Side-chain replacements in an antibody against a Com family regulator

The target is a Com family DNA-binding transcriptional regulator from Mesorhizobium: MPIPQYLNDHNLSFECPRCHHPIVRKGSWFKVIAIFECPACHAALRLGYPEKLRIFESHKHLIDRPADH

The starting antibody Fv, numbered sequentially along each chain, is: VH: QVQLVESGGGVVRPGRSLRLSCAASGFTLSDYVMNWVRQAPGKGLEWVAYISGYVRSTYYRDSVKGRFTISRDDSKNTLYLQMNSLRTEDTAVYYCAREPHIYNGSYHKESGLDVWGLGTTVTVSS VL: DIVMTQSPLSLSVTPGEPASISCRSSQSLEFYLNEDHLDWYLQKPGHSPQLLIYLVSNRASGVPDRFSGSGSGTEYTLKISRVEAEDVGVYYCMQRMGASLTFGQGTKLEIK

Predicted starting complex, target first:
């Protein structure tokens, strides 16, 4: 499933799987990143295909809404 | 068909360098995370390095950090592993392996290391 | 690094009988509930490894349904309901939760 363009400029959130810290990034970030470092616990973790799909699905309600500042 | 073919292996003395190539066909390398995995004679699988698709972020196992460099030439659809300061413990068959990554316009059902190359043998001996 | 430990390291099985291979991780592989980053690979003699099962229990394309995977958290199992001659090889579990991928030691499956 391709990453929808309408999410590129929206803030999307997910939780670090190690420490549950909320991580917020623009939709376009998910198109290019495969590894992230949690800003709270500093774990270096893979953000894989299934995680990205789940994150985008949970934000599908943002279609036709203005992007956040 | 999707295919990965490694080359550039050989027999070298310790301290020398080799550059491995992994030619991809049937898909675009920059749409995937690419990994090098090695296997010493009679031993198990050991991950070596990865390069992310779009932004070329890299990671290395500690034992090769500073000696090995993973890179990619998108115009040739070819992955490389530059191996400097080779040691006898680097002796192995080296595989490149594809890891699905979600991009605009691409879709995969499977995840994990879904396509492996045939391997190229590196022997480091005195 | 996340350490992966397999048992047994060697297994000799009569054709038609079941086989079971265990894999334990030093850290949780669960990203979301019921979404653990654990794969199984088979390396047949003289060949490159091949993906067998991804995300604990999903069979890769072309993999017979006699192969099944289960587990969660830090403990995982690969089962073969009826071993056949073509199942000979070395089985590896691998985690892809961390930035560094790590494999178990491998379990060599042979036919009695």
């Amino acid at each position: 499933m391709p990453i929808p363009q309408y999410l590129n400029d929206h803030n999307l959130s997910f939780e670090c799987p190690r420490c549950h810290h909320p991580i917020v990034r623009k939709g376009s970030w998910f198109k290019v990143i495969a590894i992230f470092e949690c800003p709270a616990c500093h774990a270096a973790l893979r953000l894989g295909y299934p995680e990205k799909l789940r994150i985008f699905e949970s934000h599908k309600h943002l279609i036709d809404r203005p992007a956040d500042h | 068909q999707v295919q990965l073919v490694e080359s550039g292996g050989g027999v070298v003395r310790p301290g020398r360098s080799l550059r491995l190539s992994c030619a991809a066909s049937g898909f675009t390398l920059s749409d995937y995370v690419m990994n090098w995995v090695r296997q010493a004679p009679g031993k198990g699988l050991e991950w070596v390095a990865y390069i992310s698709g779009y932004v070329r972020s890299t990671y290395y196992r500690d034992s090769v950090k500073g000696r090995f460099t993973i890179s990619r030439d998108d115009s040739k659809n070819t992955l490389y592993l530059q191996m400097n300061s080779l040691r006898t413990e680097d002796t192995a068959v080296y595989y490149c392996a594809r890891e699905p990554h979600i991009y605009n316009g691409s879709y995969h059902k499977e995840s994990g290391l879904d396509v492996w190359g045939l391997g190229t043998t590196v022997t480091v001996s005195s | 690094d996340i350490v992966m430990t397999q048992s047994p390291l060697s297994l000799s099985v009569t054709p038609g009988e079941p086989a079971s291979i265990s894999c334990r991780s030093s850290q949780s592989l669960e990203f979301y509930l019921n979404e653990d980053h654990l794969d199984w690979y088979l390396q047949k003699p003289g060949h490159s490894p091949q993906l067998l099962i991804y995300l604990v229990s999903n069979r890769a394309s072309g993999v017979p349904d006699r192969f099944s995977g289960s587990g969660s958290g830090t403990e995982y199992t690969l089962k073969i309901s009826r071993v056949e001659a073509e199942d000979v090889g070395v089985y590896y579990c691998m985690q892809r939760m961390g930035a560094s991928l790590t494999f178990g030691q491998g379990t060599k499956l042979e036919i009695k």

All structures and binding outcomes here are computed predictions, not measurements.

How do light-chain Glu35Gly and Ala99Gln alter the interaction with the target? Prediction: they diminish it, so the starting design remains the baseline. Glu35 forms a salt bridge with target Arg54, while Ala99 nestles against target Ile35 and Ala44. Glycine drops the charge and glutamine may crowd the site, but the candidate cannot be placed reliably.

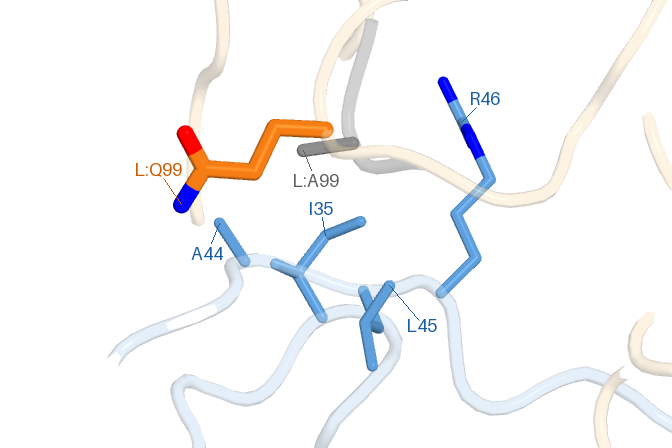
Light-chain Ala99Gln overlaid on the baseline pose, with the old side chain gray, the new orange, and target Ile35, Ala44 and Arg46 blue. These views use one predicted model apiece and draw its polar contacts as dashes; the text goes by what most predictions agree on, which may be fewer bonds.

Does binding get worse or better with heavy-chain Ile102Asp and light-chain Phe31Lys? Prediction: worse, most likely. Ile102 rests against target Tyr49 and Lys52, and Phe31 covers a largely hydrophobic patch including target Phe14, Pro17, Phe36 and Leu47. Burying charges there is probably costly, though the new pose is uncertain.

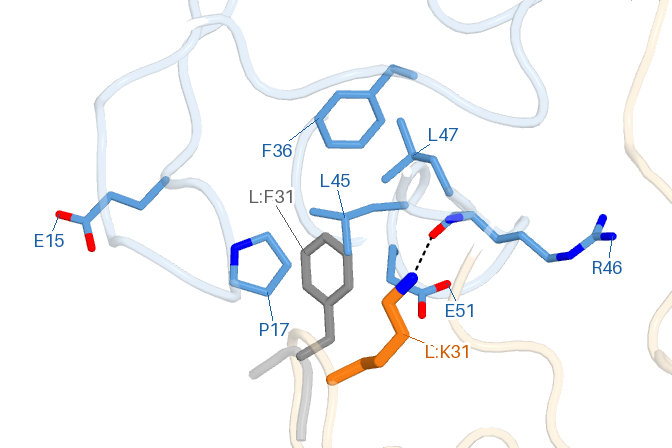
Light-chain Phe31Lys beside target Pro17, Phe36 and Leu47.

Are heavy-chain Tyr54Phe and His101Leu an upgrade or a downgrade? Prediction: a downgrade. Tyr54 touches target Val32, while His101 hydrogen-bonds to target Lys52 and the Ile33 backbone. Leucine's side chain cannot make such bonds, a possible cause that the unresolved pose leaves open.

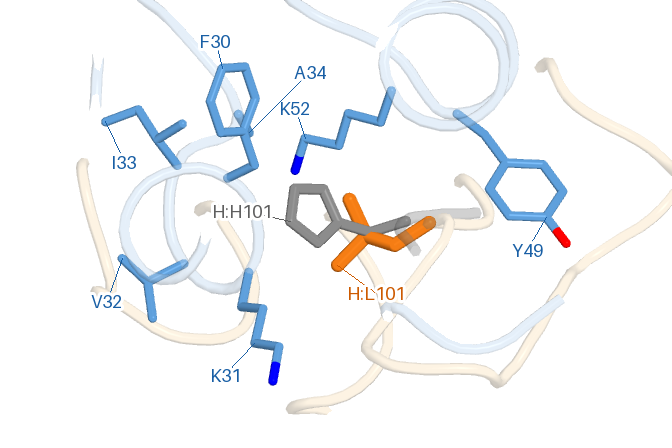
Heavy-chain His101Leu overlaid near target Ile33, Ala34 and Lys52.

Could heavy-chain Val55Gly, His101Pro and His108Ile with light-chain Phe31Tyr give a tighter hold? Prediction: no, a looser one. In the baseline, Val55 meets target Val32 and His108 only grazes target Tyr49. Proline removes His101's polar ring, and tyrosine brings a hydroxyl to the hydrophobic patch. No dependable structure shows which matters.

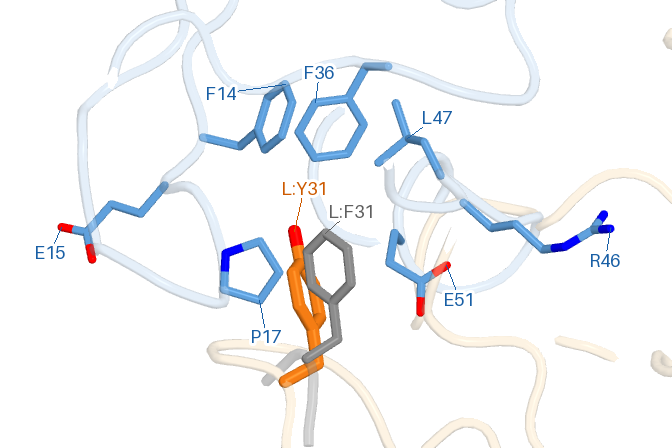
Light-chain Phe31Tyr overlaid near target Phe14, Pro17 and Phe36.

Relative to the baseline, do heavy-chain Ile102Tyr and Asn104Glu make a tighter or looser binder? Prediction: much tighter, and this becomes the baseline. Tyr102 keeps the contact with target Tyr49, reaches target Pro2 and Ile3, and hydrogen-bonds to the latter's backbone. Where Asn104 only brushes target Pro2, Glu104 lies against target Lys31, their backbones hydrogen-bonded. Both plausibly help by extending this loop's grip.

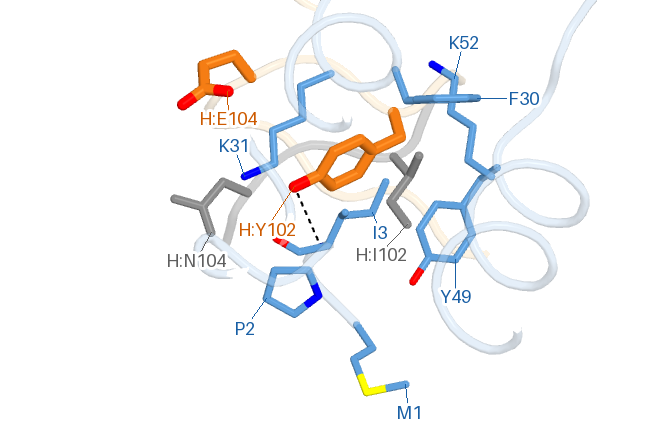
Heavy-chain Ile102Tyr and Asn104Glu beside target Ile3, Lys31 and Tyr49.

Do heavy-chain Tyr103Ile and light-chain Ser28Gly reduce the hold? Prediction: yes, greatly. Tyr103 leans on target Val32, whereas isoleucine scarcely reaches target Lys31. Light-chain position 28 also loses its backbone hydrogen bond to target Arg18, perhaps because glycine loosens the loop. New contacts elsewhere apparently cannot compensate.

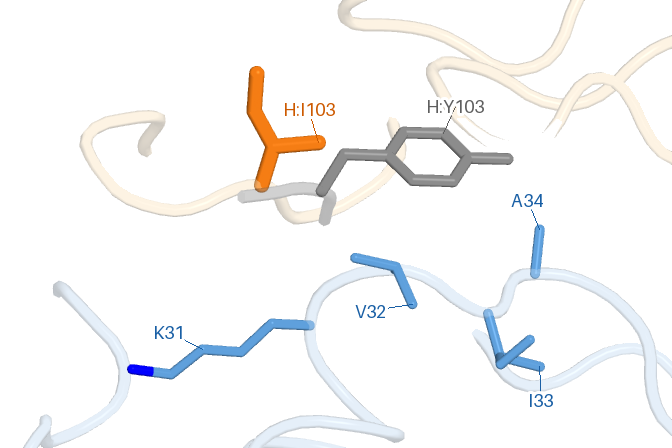
Heavy-chain Tyr103Ile beside target Lys31 and Val32.

What do light-chain Phe31Asp and Arg96Phe do to the interaction? Prediction: they diminish it sharply. Arg96 has only a glancing contact with target Arg46, while Phe31 sits on the hydrophobic patch. The pose is unreliable, but aspartate, like lysine, seems poorly suited to that greasy surface.

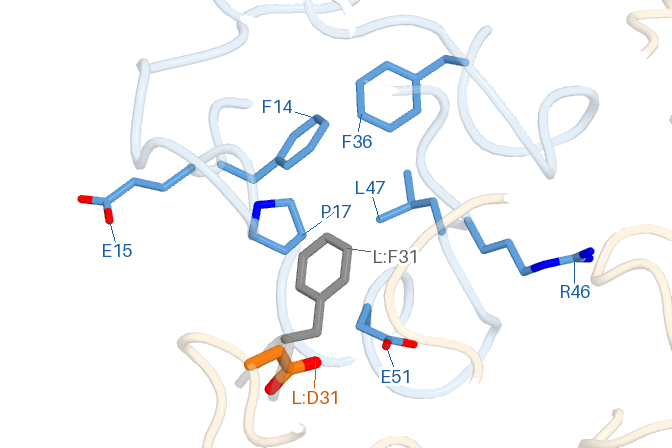
Light-chain Phe31Asp beside target Phe14, Phe36 and Leu47.

Is binding worse or better with heavy-chain His101Ala and His108Val plus light-chain Glu30Leu and Glu35Pro? Prediction: much worse, most likely. Ala101 loses histidine's contact with target Ala34, and Pro35 gives up target Pro50 and Arg54. The other replaced positions hardly engage the target before or after, so these losses are likelier causes.

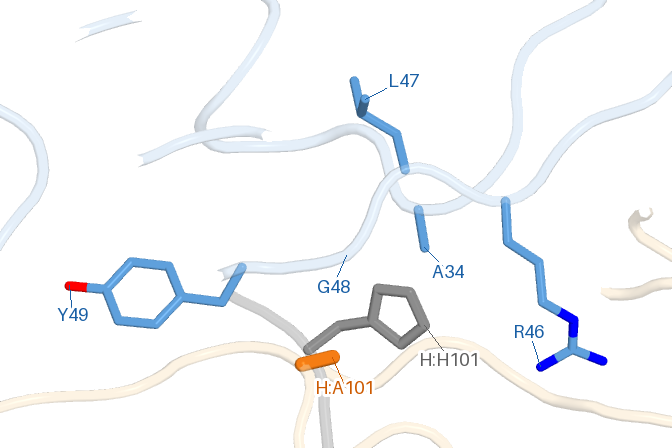
Heavy-chain His101Ala beside target Ala34 and Leu47.

Is the candidate with heavy-chain His101Leu and light-chain Leu101Glu an upgrade or a downgrade? Prediction: a large downgrade. In the baseline, the histidine touches target Ala34 and the leucine touches target Arg46. Glutamate might seem a natural partner for that arginine, but heavy-chain Glu99 already pairs with it. Without a trustworthy pose, the cause stays unclear.

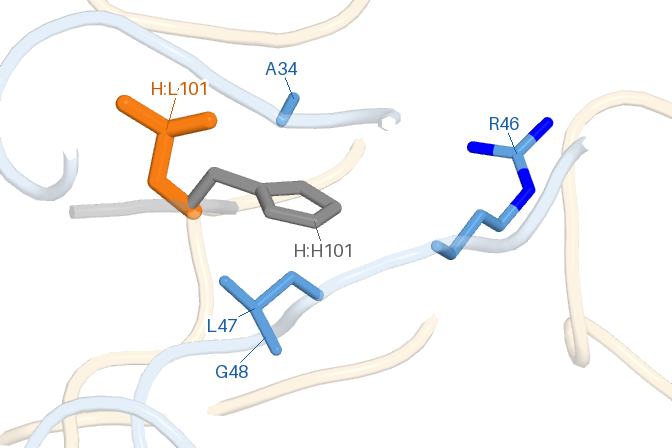
Heavy-chain His101Leu overlaid near target Ala34 and Arg46.

Could heavy-chain Tyr107Trp and light-chain Tyr32Phe tighten the hold? Prediction: yes, and both join the baseline. Trp107 covers target Met1 and Tyr49 as tyrosine does. Phe32 keeps target Glu51, Arg54 and Ile55 and adds Phe14, perhaps because shedding the hydroxyl suits that nonpolar neighbor. The backbone of light-chain Leu33 also gains a hydrogen bond to target Arg54.

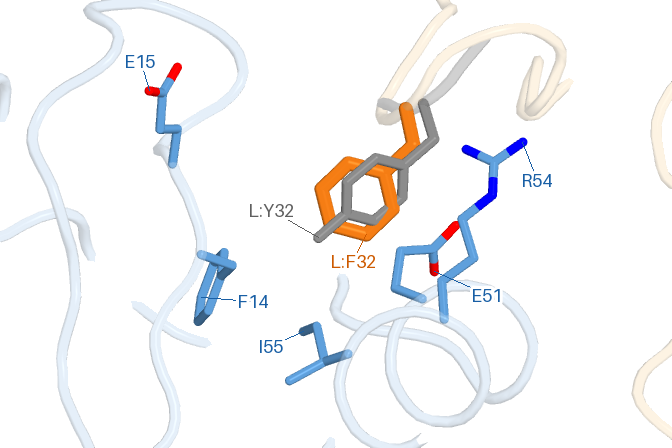
Light-chain Tyr32Phe beside target Phe14, Arg54 and Ile55.

Do heavy-chain Glu99Ala and Glu104Asp make a tighter or looser binder than the baseline? Prediction: far looser. Glu99 forms a salt bridge with target Arg46, as Glu104 now does with target Lys31. Alanine cannot pair with arginine, and the shorter aspartate may miss the lysine, although the new geometry is uncertain.

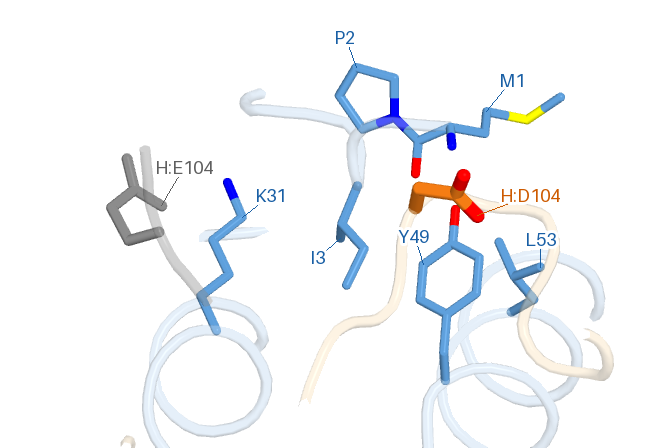
Heavy-chain Glu104Asp overlaid near target Ile3 and Lys31.

Do heavy-chain Tyr103Phe and light-chain Glu35Asp weaken the hold? Prediction: no, it becomes firmer, and both are carried forward. Phe103 preserves tyrosine's contacts with target Val32 and Ala34, suggesting the hydroxyl is dispensable. Asp35 loses the salt bridge to target Arg54 and stays near the like-charged target Glu51, so these contacts do not explain the gain.

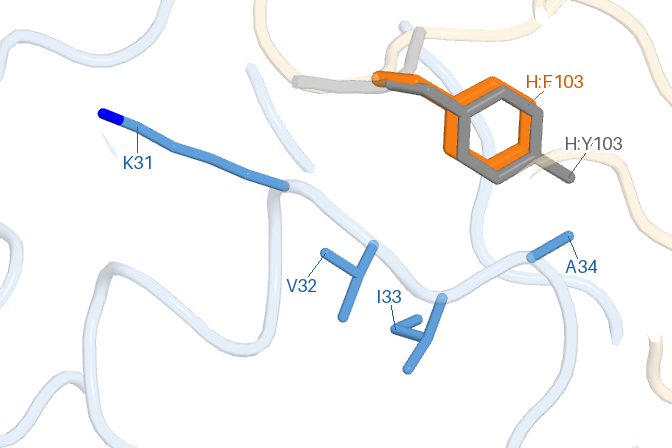
Heavy-chain Tyr103Phe beside target Val32 and Ala34.

How do heavy-chain Val33Glu, Val55Ser and Trp107Tyr with light-chain Leu33Pro alter the interaction? Prediction: they enhance it, giving a new baseline. Glu33 settles against target Ala34, which valine only skims, and the restored Tyr107 hydrogen-bonds to the backbone of target Met1. Ser55 lets go of target Val32. Pro33 keeps the backbone bond to target Arg54 and may stiffen its loop. No single replacement can take the credit.

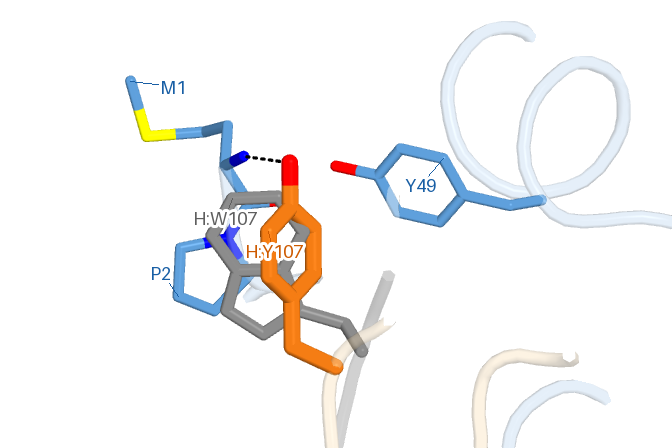
Heavy-chain Trp107Tyr beside target Met1, Pro2 and Tyr49.

Does binding worsen or improve with light-chain Gln27Thr, Glu30Tyr, Met97Glu and Ala99Leu? Prediction: it most likely worsens greatly. Target Arg18 loses its hydrogen bond with Gln27 but gains one with the Tyr30 backbone, plus a salt bridge with Glu97. Meanwhile, positions 97 and 99 lose their backbone pairing with target Arg46 and Ala44, respectively. That pairing may be worth more than the added charge attraction.

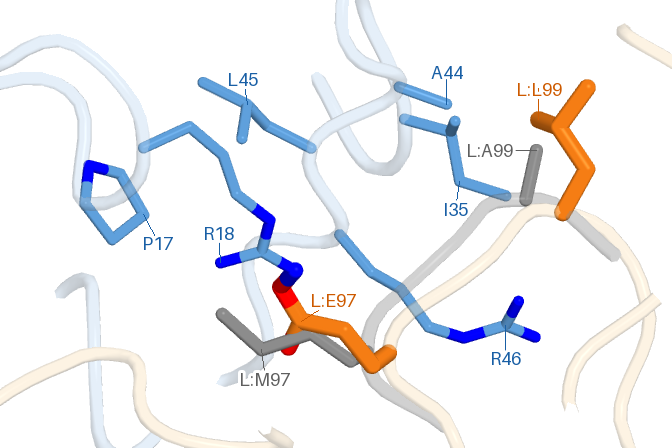
Light-chain Met97Glu and Ala99Leu beside target Arg18, Ala44 and Arg46.

Are heavy-chain His101Leu and light-chain Asp35Tyr an upgrade or a downgrade? Prediction: a steep downgrade. Leu101 still touches target Ala34 but lacks the hydrogen bonds histidine now makes to target Lys52 and the Leu47 backbone. Tyr35 trades the like charge of target Glu51 for contact with target Pro50 and Arg54. That looks favorable, so suspicion falls on losing histidine.

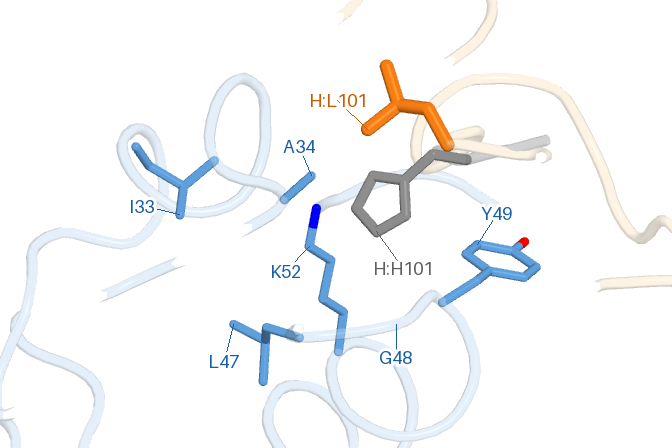
Heavy-chain His101Leu beside target Ala34, Leu47 and Lys52.

Could heavy-chain Glu33Arg and Tyr59Phe give a tighter hold? Prediction: no, a far looser one. Glu33 sits against target Ala34 and Tyr59 against target Ile35. Phenylalanine only removes a hydroxyl, while arginine adds bulk and might repel target Arg46, but no credible pose confirms this.

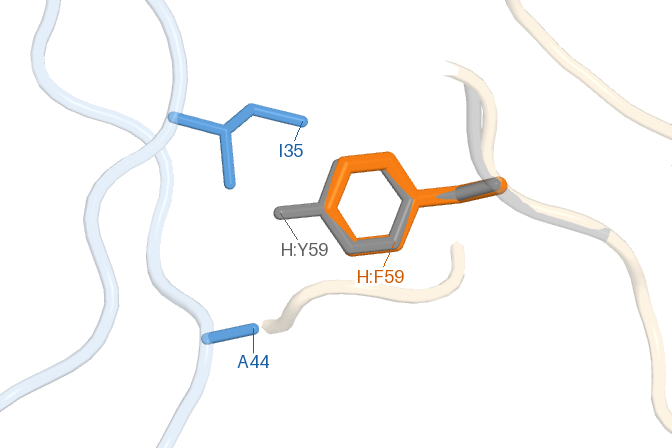
Heavy-chain Tyr59Phe overlaid near target Ile35 and Ala44.

The best design carries heavy-chain Val33Glu, Val55Ser, Ile102Tyr, Tyr103Phe and Asn104Glu with light-chain Tyr32Phe, Leu33Pro and Glu35Asp. It has a confidently modeled interface and is predicted to bind far better than the start: VH: QVQLVESGGGVVRPGRSLRLSCAASGFTLSDYEMNWVRQAPGKGLEWVAYISGYSRSTYYRDSVKGRFTISRDDSKNTLYLQMNSLRTEDTAVYYCAREPHYFEGSYHKESGLDVWGLGTTVTVSS VL: DIVMTQSPLSLSVTPGEPASISCRSSQSLEFFPNDDHLDWYLQKPGHSPQLLIYLVSNRASGVPDRFSGSGSGTEYTLKISRVEAEDVGVYYCMQRMGASLTFGQGTKLEIK

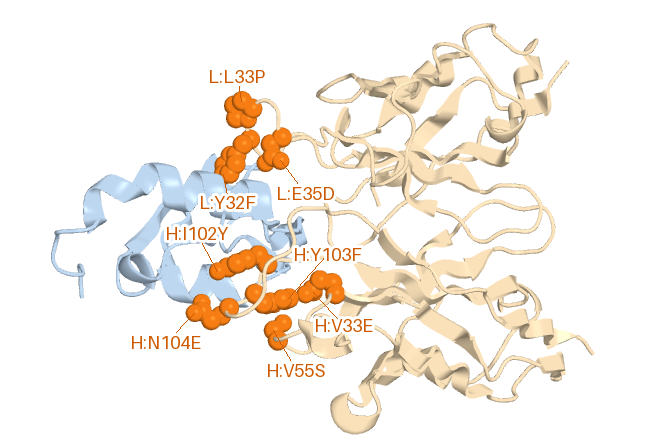
The final complex, with the target pale blue, the binder pale orange and side chains that differ from the start as orange spheres.

For this target, the predictions favor a heavy-chain loop that mixes aromatic rings with well-placed polar groups. Heavy-chain Tyr102 and Tyr107 cover the target's N-terminus and Tyr49, and heavy-chain Phe103 covers target Val32. Heavy-chain Glu99 and Glu104 pair with target Arg46 and Lys31, while heavy-chain His101 supplies hydrogen bonds.

On the light chain, they favor phenylalanine at 31 and 32 against the target's hydrophobic patch and adjoining helix, and Met97, Gly98 and a small Ala99 bonding through their backbones to the target strand. They disfavor candidates that put a charge at light-chain 31, replace heavy-chain His101 or Glu99, remove the ring at heavy-chain 103, or disturb that backbone pairing. Because every candidate combines replacements, each single-position preference remains an inference.